# Fitting a minibinder to a LytTR domain

The surface this binder covers runs from the target's N-terminal loop, across strands bearing proline and isoleucine, to a helix that offers leucines and a lysine beside an aromatic loop. The target is a LytTR family transcriptional regulator DNA-binding domain-containing protein from a Bacteroidota bacterium, and the binder has 69 residues and three helices.

Target sequence: MAVPLTFRKNGFPYIRDGEDVLYAMAKDQNAILQFENGDQEMFGYRLNKFHQLVYLSNLFRRVHRSYLVKLCKVVNCKWLKAILANGEIIPLSRKGYKIVKKYLAMQKKQAALQDSSAS

Starting binder: QVDYLIEEASEKFSLEQLMRSLGQRFSVYQELSENQPEESKEFREMLLELMGFIIRVIIKKIEEEEENQ

Computed backbone of the complex, before any changes:
Amino acid sequence: MAVPLTFRKNGFPYIRDGEDVLYAMAKDQNAILQFENGDQEMFGYRLNKFHQLVYLSNLFRRVHRSYLVKLCKVVNCKWLKAILANGEIIPLSRKGYKIVKKYLAMQKKQAALQDSSAS
Amino acid sequence: QVDYLIEEASEKFSLEQLMRSLGQRFSVYQELSENQPEESKEFREMLLELMGFIIRVIIKKIEEEEENQ
Repeated sequence: MAVPLTFRKNGFPYIRDGEDVLYAMAKDQNAILQFENGDQEMFGYRLNKFHQLVYLSNLFRRVHRSYLVKLCKVVNCKWLKAILANGEIIPLSRKGYKIVKKYLAMQKKQAALQDSSAS
Repeated sequence: QVDYLIEEASEKFSLEQLMRSLGQRFSVYQELSENQPEESKEFREMLLELMGFIIRVIIKKIEEEEENQ
């Protein structure tokens, strides 16, 4: 979708799509947005406000009290941690671990169904 | 500066993406206004600015499509 957000670097403004966030983490009273291309930006509001901004896209889940993650970018989970497509590892709450395990199981089942078509 | 951001956004996003985004941001604004009117005031002001930006990109996008016909 499109969640255009403006940021500044050395006074130079630019646009990022909030749906390109890989994960967001709480820091003090702000959220730090980690983008898929490796860039980080400060959102300027608390983590729950970023979640409220993007929740209708259905891309993100709160998986830890300090982390919001784009679910489709989680490739594995183990020992209350999620392994992301870029190789980063983030912590999971017990509820977050269940959410991620359920998602990964559904993705594995969906992939198996697609591979079984006439092959 | 704002004009260049509008050009960048109009090239990046389709009209359908922008209109859906506007509707979603408006829904967030309404929910916050109803459920957290005092606590969300500053954030709702940011949402208004964002929606205004999206509207301007939509207008630019429509103008570009008319020029290409």

Every complex here is a computed model, and every outcome is a prediction rather than a measurement. Each step makes one or more swaps in the parent, the best binder so far.

## Step 1: Q24M

Q24, on binder helix 2, rests against target L56. Would Q24M be worth keeping?

No, predicted binding declines. The variant cannot be placed reliably on the target, so its contacts, and the cause, are unknown.

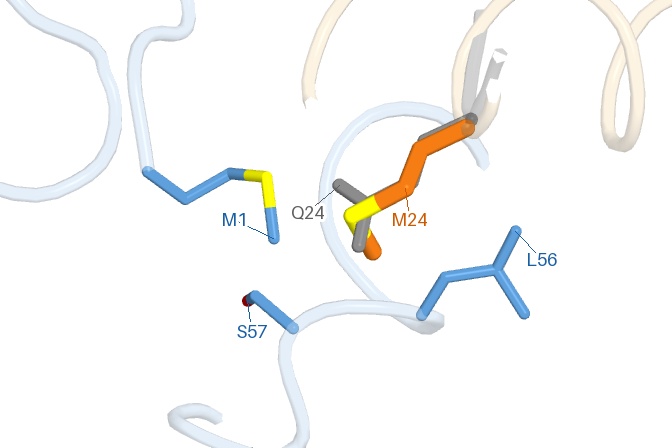
Q24M beside target M1, L56 and S57, with the old side chain gray, the new one orange and target residues blue. Each close-up shows one of several predicted models, with close polar atoms joined by dashes; the text goes by what most predictions agree on, which may be fewer bonds.

## Step 2: Q24I/R25M/F43M

Binder Q24 touches target L56, binder R25 hydrogen-bonds to the backbone of target L53, and binder F43 nestles against target F43, Y45 and K49. Does Q24I/R25M/F43M make a better or a worse binder?

A worse one, by prediction, with no dependable fit. Losing the hydrogen bond or the ring could matter, but the effects cannot be separated.

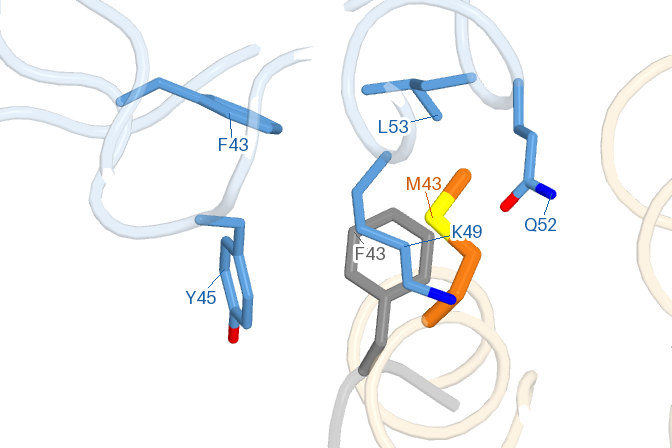
F43M among target F43, Y45, K49 and L53.

## Step 3: R20Y/R25H

Binder R20 lies against target M1, while binder R25 bonds to the backbone of target L53. How does R20Y/R25H compare with the parent?

It is expected to underperform, and no clear binding position emerges. Perhaps the rings cannot match the arginines' flexible reach.

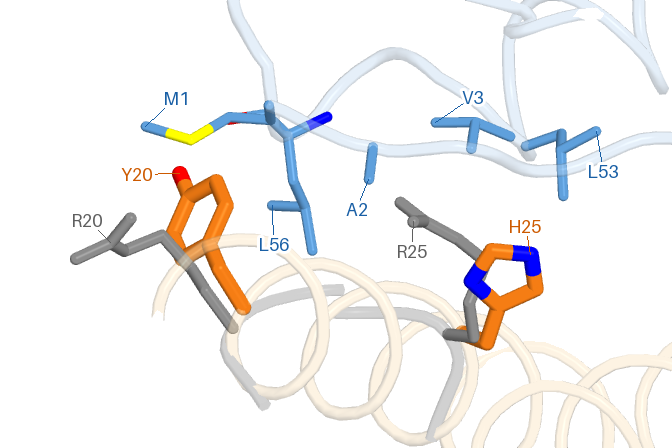
R20Y/R25H overlaid on the parent's pose, near target M1, V3 and L53.

## Step 4: L5H

L5, on binder helix 1, sits against target P13, Y14 and I15. Is the L5H variant stronger or weaker than the parent?

Weaker in the model, and its placement is uncertain. This largely nonpolar strand probably suits leucine better than polar histidine.

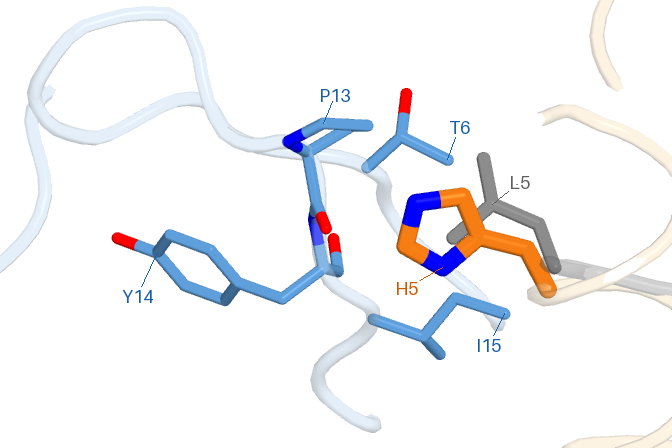
L5H overlaid on the parent's pose, near target P13, Y14 and I15.

## Step 5: Q24M/R25F/F43Y

Binder Q24 and R25 meet target L56 and L53 respectively, and binder F43 meets target F43, Y45 and K49. Would Q24M/R25F/F43Y strengthen the grip?

No, predicted binding stays roughly level, so the parent stands. Binder M24 touches target M1 and L56, and binder F25 reaches target M1, V3 and L53. Binder Y43 lies against target Y45 and K49 and hydrogen-bonds to the latter's backbone, while binder Q36 loses its bond to that lysine. Since Q24M alone is unfavorable, one or both aromatic swaps may compensate.

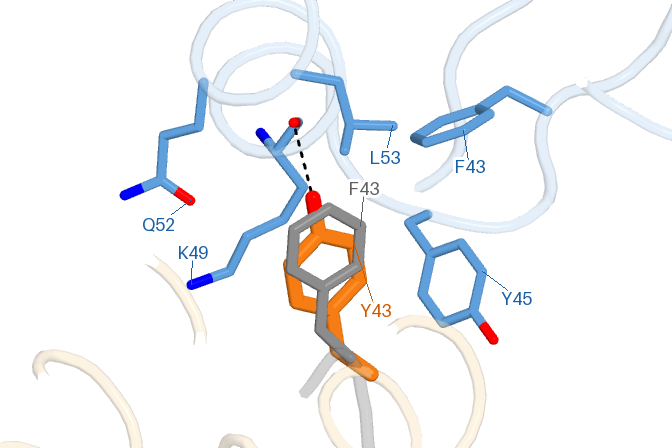
F43Y among target F43, Y45, K49 and L53.

## Step 6: R25E/M46T/F53G

Binder R25 bonds to target L53. On helix 3, binder M46 touches target Y45, and binder F53 covers target P4 and I15. Is R25E/M46T/F53G worth adopting?

No, computed binding falls, leaving no trustworthy complex. Glycine removes a ring and tends to destabilize helices, though either companion swap could also contribute.

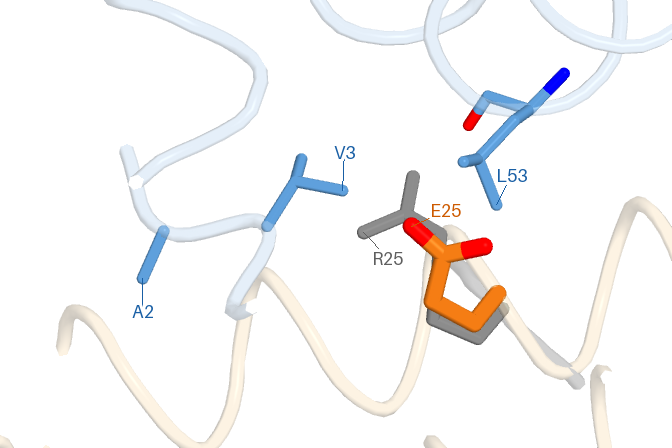
R25E overlaid on the parent's pose, near target A2, V3 and L53.

## Step 7: Q17E/E31K/L50R

Binder Q17 grazes target M1 and A2, binder E31 hydrogen-bonds to target Y55, and binder L50 touches target P4. Is the binder better or worse with Q17E/E31K/L50R?

It is predicted to be worse, and its position is unresolved. A charge beside the nonpolar proline is one plausible cost, and the charge reversal at binder position 31 is another.

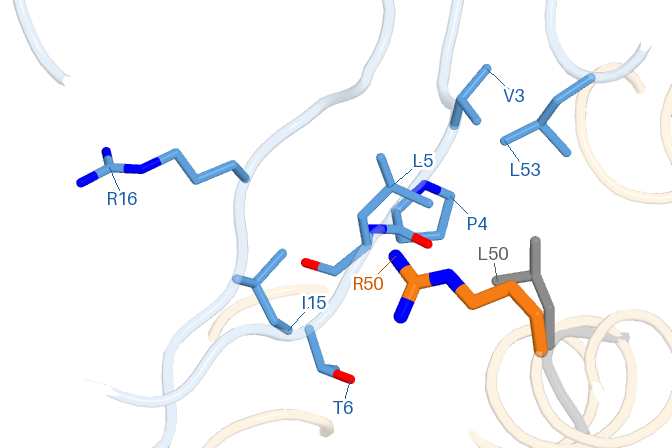
L50R overlaid on the parent's pose, near target P4, L5 and I15.

## Step 8: E42L/F43W

Binder E42 only brushes target Y45, whereas binder F43 fits against target F43, Y45 and K49. How does E42L/F43W measure up to the parent?

It likely falls short in the model, which finds no convincing arrangement. Tryptophan may be too bulky here, but it is not tested alone.

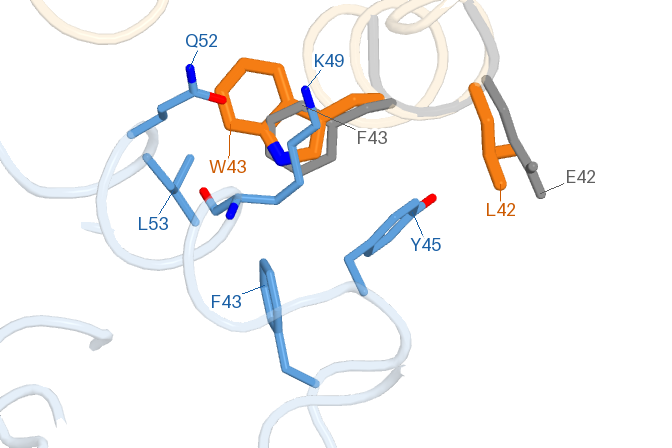
E42L/F43W overlaid on the parent's pose, near target F43, Y45 and K49.

## Step 9: M46I

Binder M46 leans on target Y45. Which describes the M46I variant, stronger or weaker?

Weaker, by prediction, with no reliable placement. Both residues are hydrophobic, so shape may matter: methionine can bend along a ring, while isoleucine branches near the backbone.

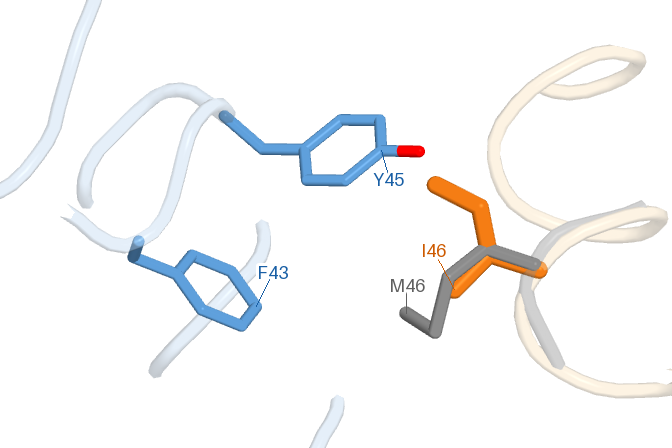
M46I overlaid on the parent's pose, near target F43 and Y45.

## Step 10: V28A

Binder V28 presses against target Q52. Would V28A tighten the hold?

No, the modelled grip weakens and the fit becomes uncertain. Alanine is probably too small to fill the space between the helices.

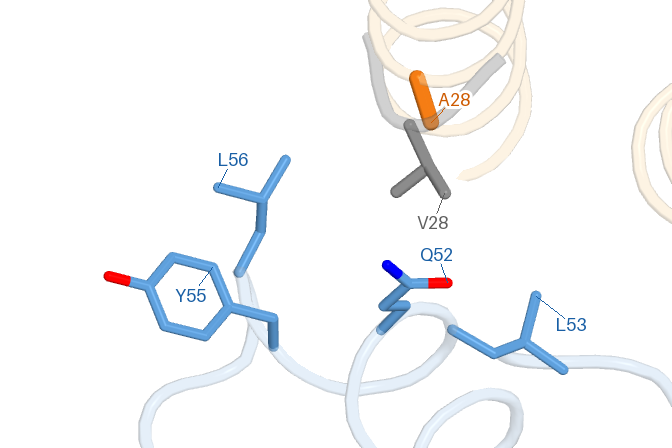
V28A facing target Q52, L53, Y55 and L56.

## Step 11: M46D

Binder M46 still rests on target Y45. Would M46D be worth keeping?

No, predicted binding declines, without a well-defined complex. Short, charged aspartate seems a poor substitute for a flexible nonpolar chain against a ring.

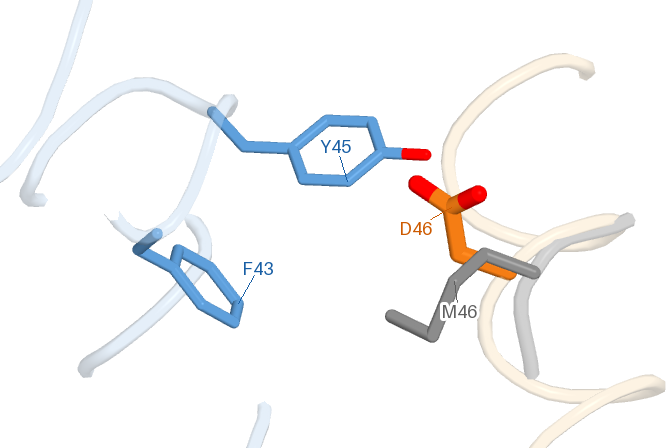
M46D overlaid on the parent's pose, near target F43 and Y45.

## Step 12: Y4R

Binder Y4 makes glancing contact with target P13. Does Y4R give a better or a worse binder?

Neither; it is predicted to be comparable and is not kept. The arginine lies against target F12 and hydrogen-bonds to the backbone of target P13, but binder S21 and F53 lose their packing against target A2 and P4 respectively. Gains and losses may cancel.

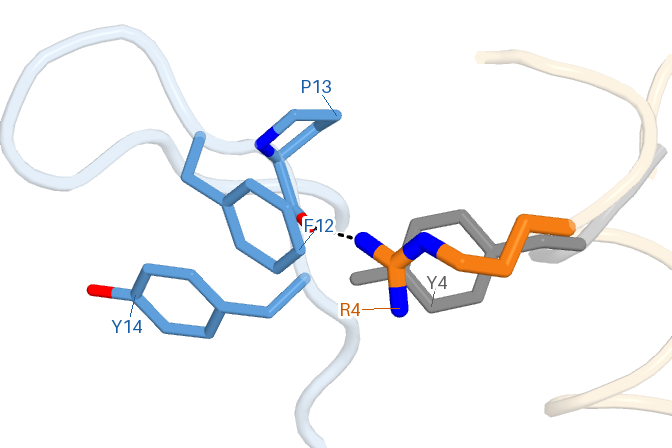
Y4R beside target F12, P13 and Y14.

## Step 13: V28M/L50A

Binder V28 meets target Q52, and binder L50 meets target P4. How does V28M/L50A fare against the parent?

It is expected to do worse, and where it sits is unclear. Methionine might crowd one site, or alanine might leave a gap at the other.

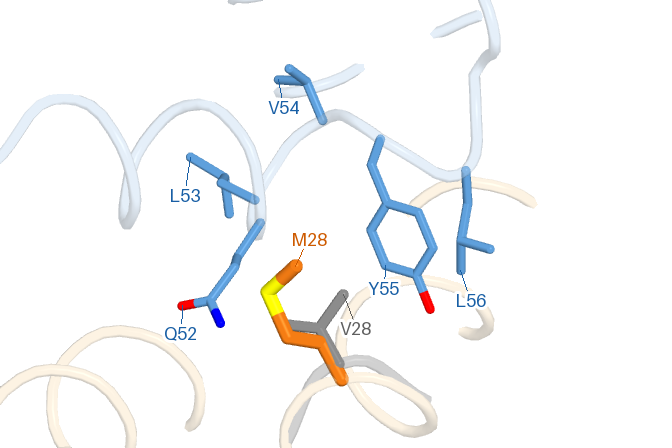
V28M overlaid on the parent's pose, near target Q52, L53 and L56.

## Step 14: F13M/L50Q

F13, in a binder loop, touches target A2 and D17, and binder L50 touches target P4. Is F13M/L50Q stronger or weaker than the parent?

Weaker, as computed, with no settled orientation. Removing the ring or making a nonpolar contact polar could each be responsible.

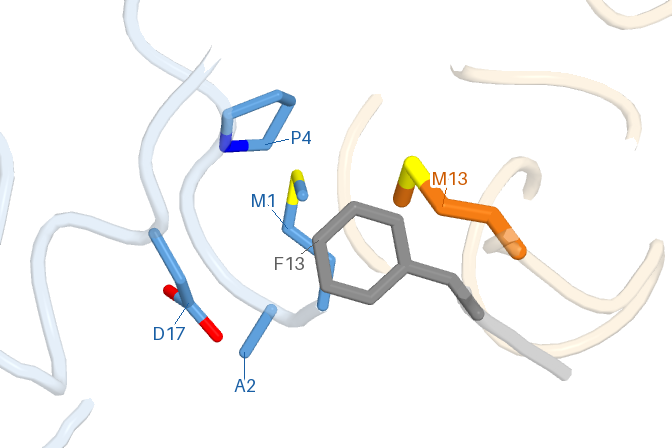
F13M near target A2, P4 and D17.

## Step 15: E49D

E49, on binder helix 3, has no lasting contact with the target. Would E49D strengthen the grip?

Yes, predicted binding strengthens, and this variant becomes the parent. The aspartate makes no consistent contact either, so the contacts do not explain the gain.

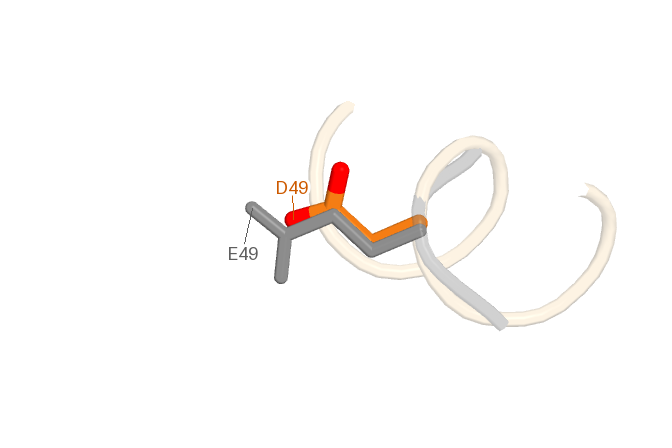
E49D, with no target residue close enough to draw.

## Step 16: Q1D/Q17V/E31N

In this parent, Q1 hydrogen-bonds to target R8 and touches target P13. Binder Q17 skims target M1 and A2, and binder E31 bonds to target Y55. Is Q1D/Q17V/E31N worth adopting?

No, modelled binding declines, so the E49D parent stays. Binder V17 settles against target A2, but binder D1 only grazes target P13 and binder N31 has no regular partner. The lost hydrogen bonds may outweigh the added packing.

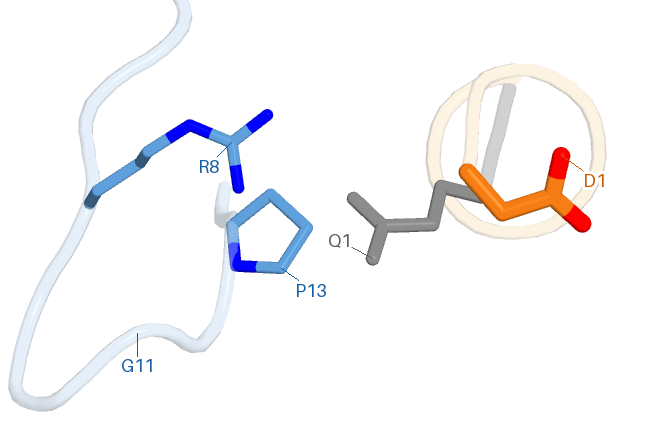
Q1D near target R8, G11 and P13.

## Step 17: E7K/R25Y

E7, on binder helix 1, makes no sustained target contact, and binder R25 bonds to the backbone of target L53. Does E7K/R25Y make the binder better or worse?

Far better, by prediction, and both swaps join the parent. Binder Y25 fits against target V3, P4 and L53 and hydrogen-bonds to that proline's backbone. Binder Q17, V28 and L32 gain contacts with target A2, L53 and K49 respectively, while binder L5 loses target I15 and binder L50 loses target P4.

Tyrosine plausibly suits this site because it combines a ring for the nonpolar side chains with a hydroxyl for the backbone. Binder K7 has no steady partner, but neither swap is tested alone, so the credit cannot be divided.

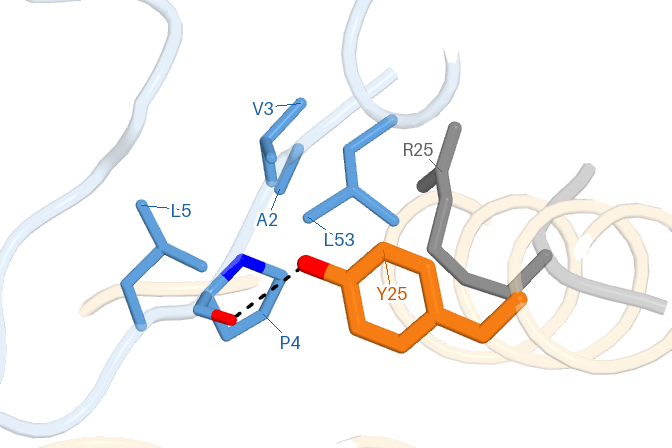
R25Y among target V3, P4 and L53.

## Step 18: Q17D/Q36E/E42D

Binder Q17 now rests on target A2, binder loop residue Q36 hydrogen-bonds to target K49, and binder E42 brushes target Y45. How does Q17D/Q36E/E42D compare with the parent?

It is expected to outperform it, and all three swaps are kept. Binder D17 touches target M1 and A2 and hydrogen-bonds to the methionine's backbone, while binder E36 forms a salt bridge with target K49. Binder D42 still only skims target Y45, and binder F53 gains contact with target T6. The new polar pairings may account for the gain, though none is isolated.

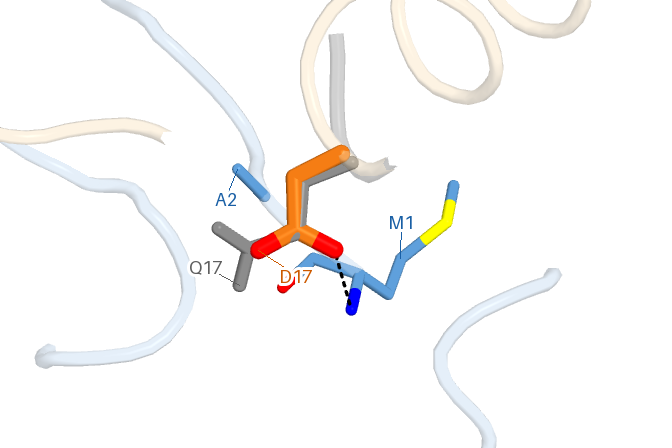
Q17D beside target M1 and A2.

## The resulting design

The best design carries E7K/Q17D/R25Y/Q36E/E42D/E49D. It is predicted to bind far better than the starting binder, and its interface is modelled with confidence.

Final binder: QVDYLIKEASEKFSLEDLMRSLGQYFSVYQELSENEPEESKDFREMLLDLMGFIIRVIIKKIEEEEENQ

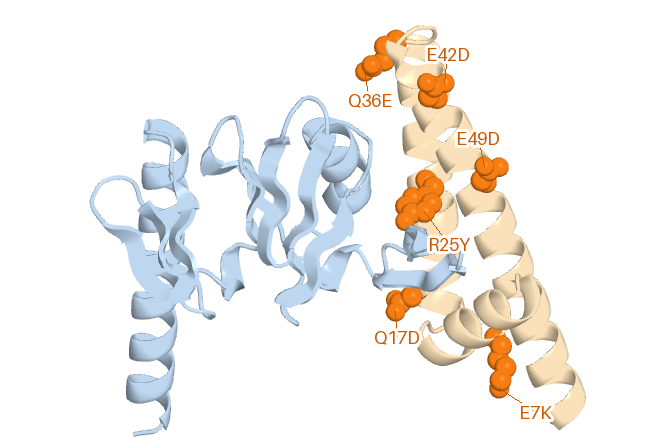
The final complex, with the target pale blue, the binder pale orange and side chains that differ from the start as orange spheres.

## What this target wants from a binder

The predictions favor a closely fitted, mostly nonpolar center. Single swaps support leucine at binder position 5 against the target's P13 to I15 strand, valine at 28 against target Q52, and methionine at 46 against target Y45. Combined swaps suggest tyrosine at binder position 25, bridging target V3, P4 and L53, along with retaining binder F13, F43, L50 and F53.

Around that center, the favored design has aspartate at binder position 17 for the target's N-terminal backbone and glutamate at 36 for target K49. Aspartate at binder position 49 also helps predicted binding, for no evident reason.

The predictions argue against polar or charged replacements at binder positions 5 and 46, and less certainly at 50. They also disfavor shrinking binder V28 or putting branched isoleucine at 46, which suggests that a side chain here needs a matching shape as well as hydrophobic character.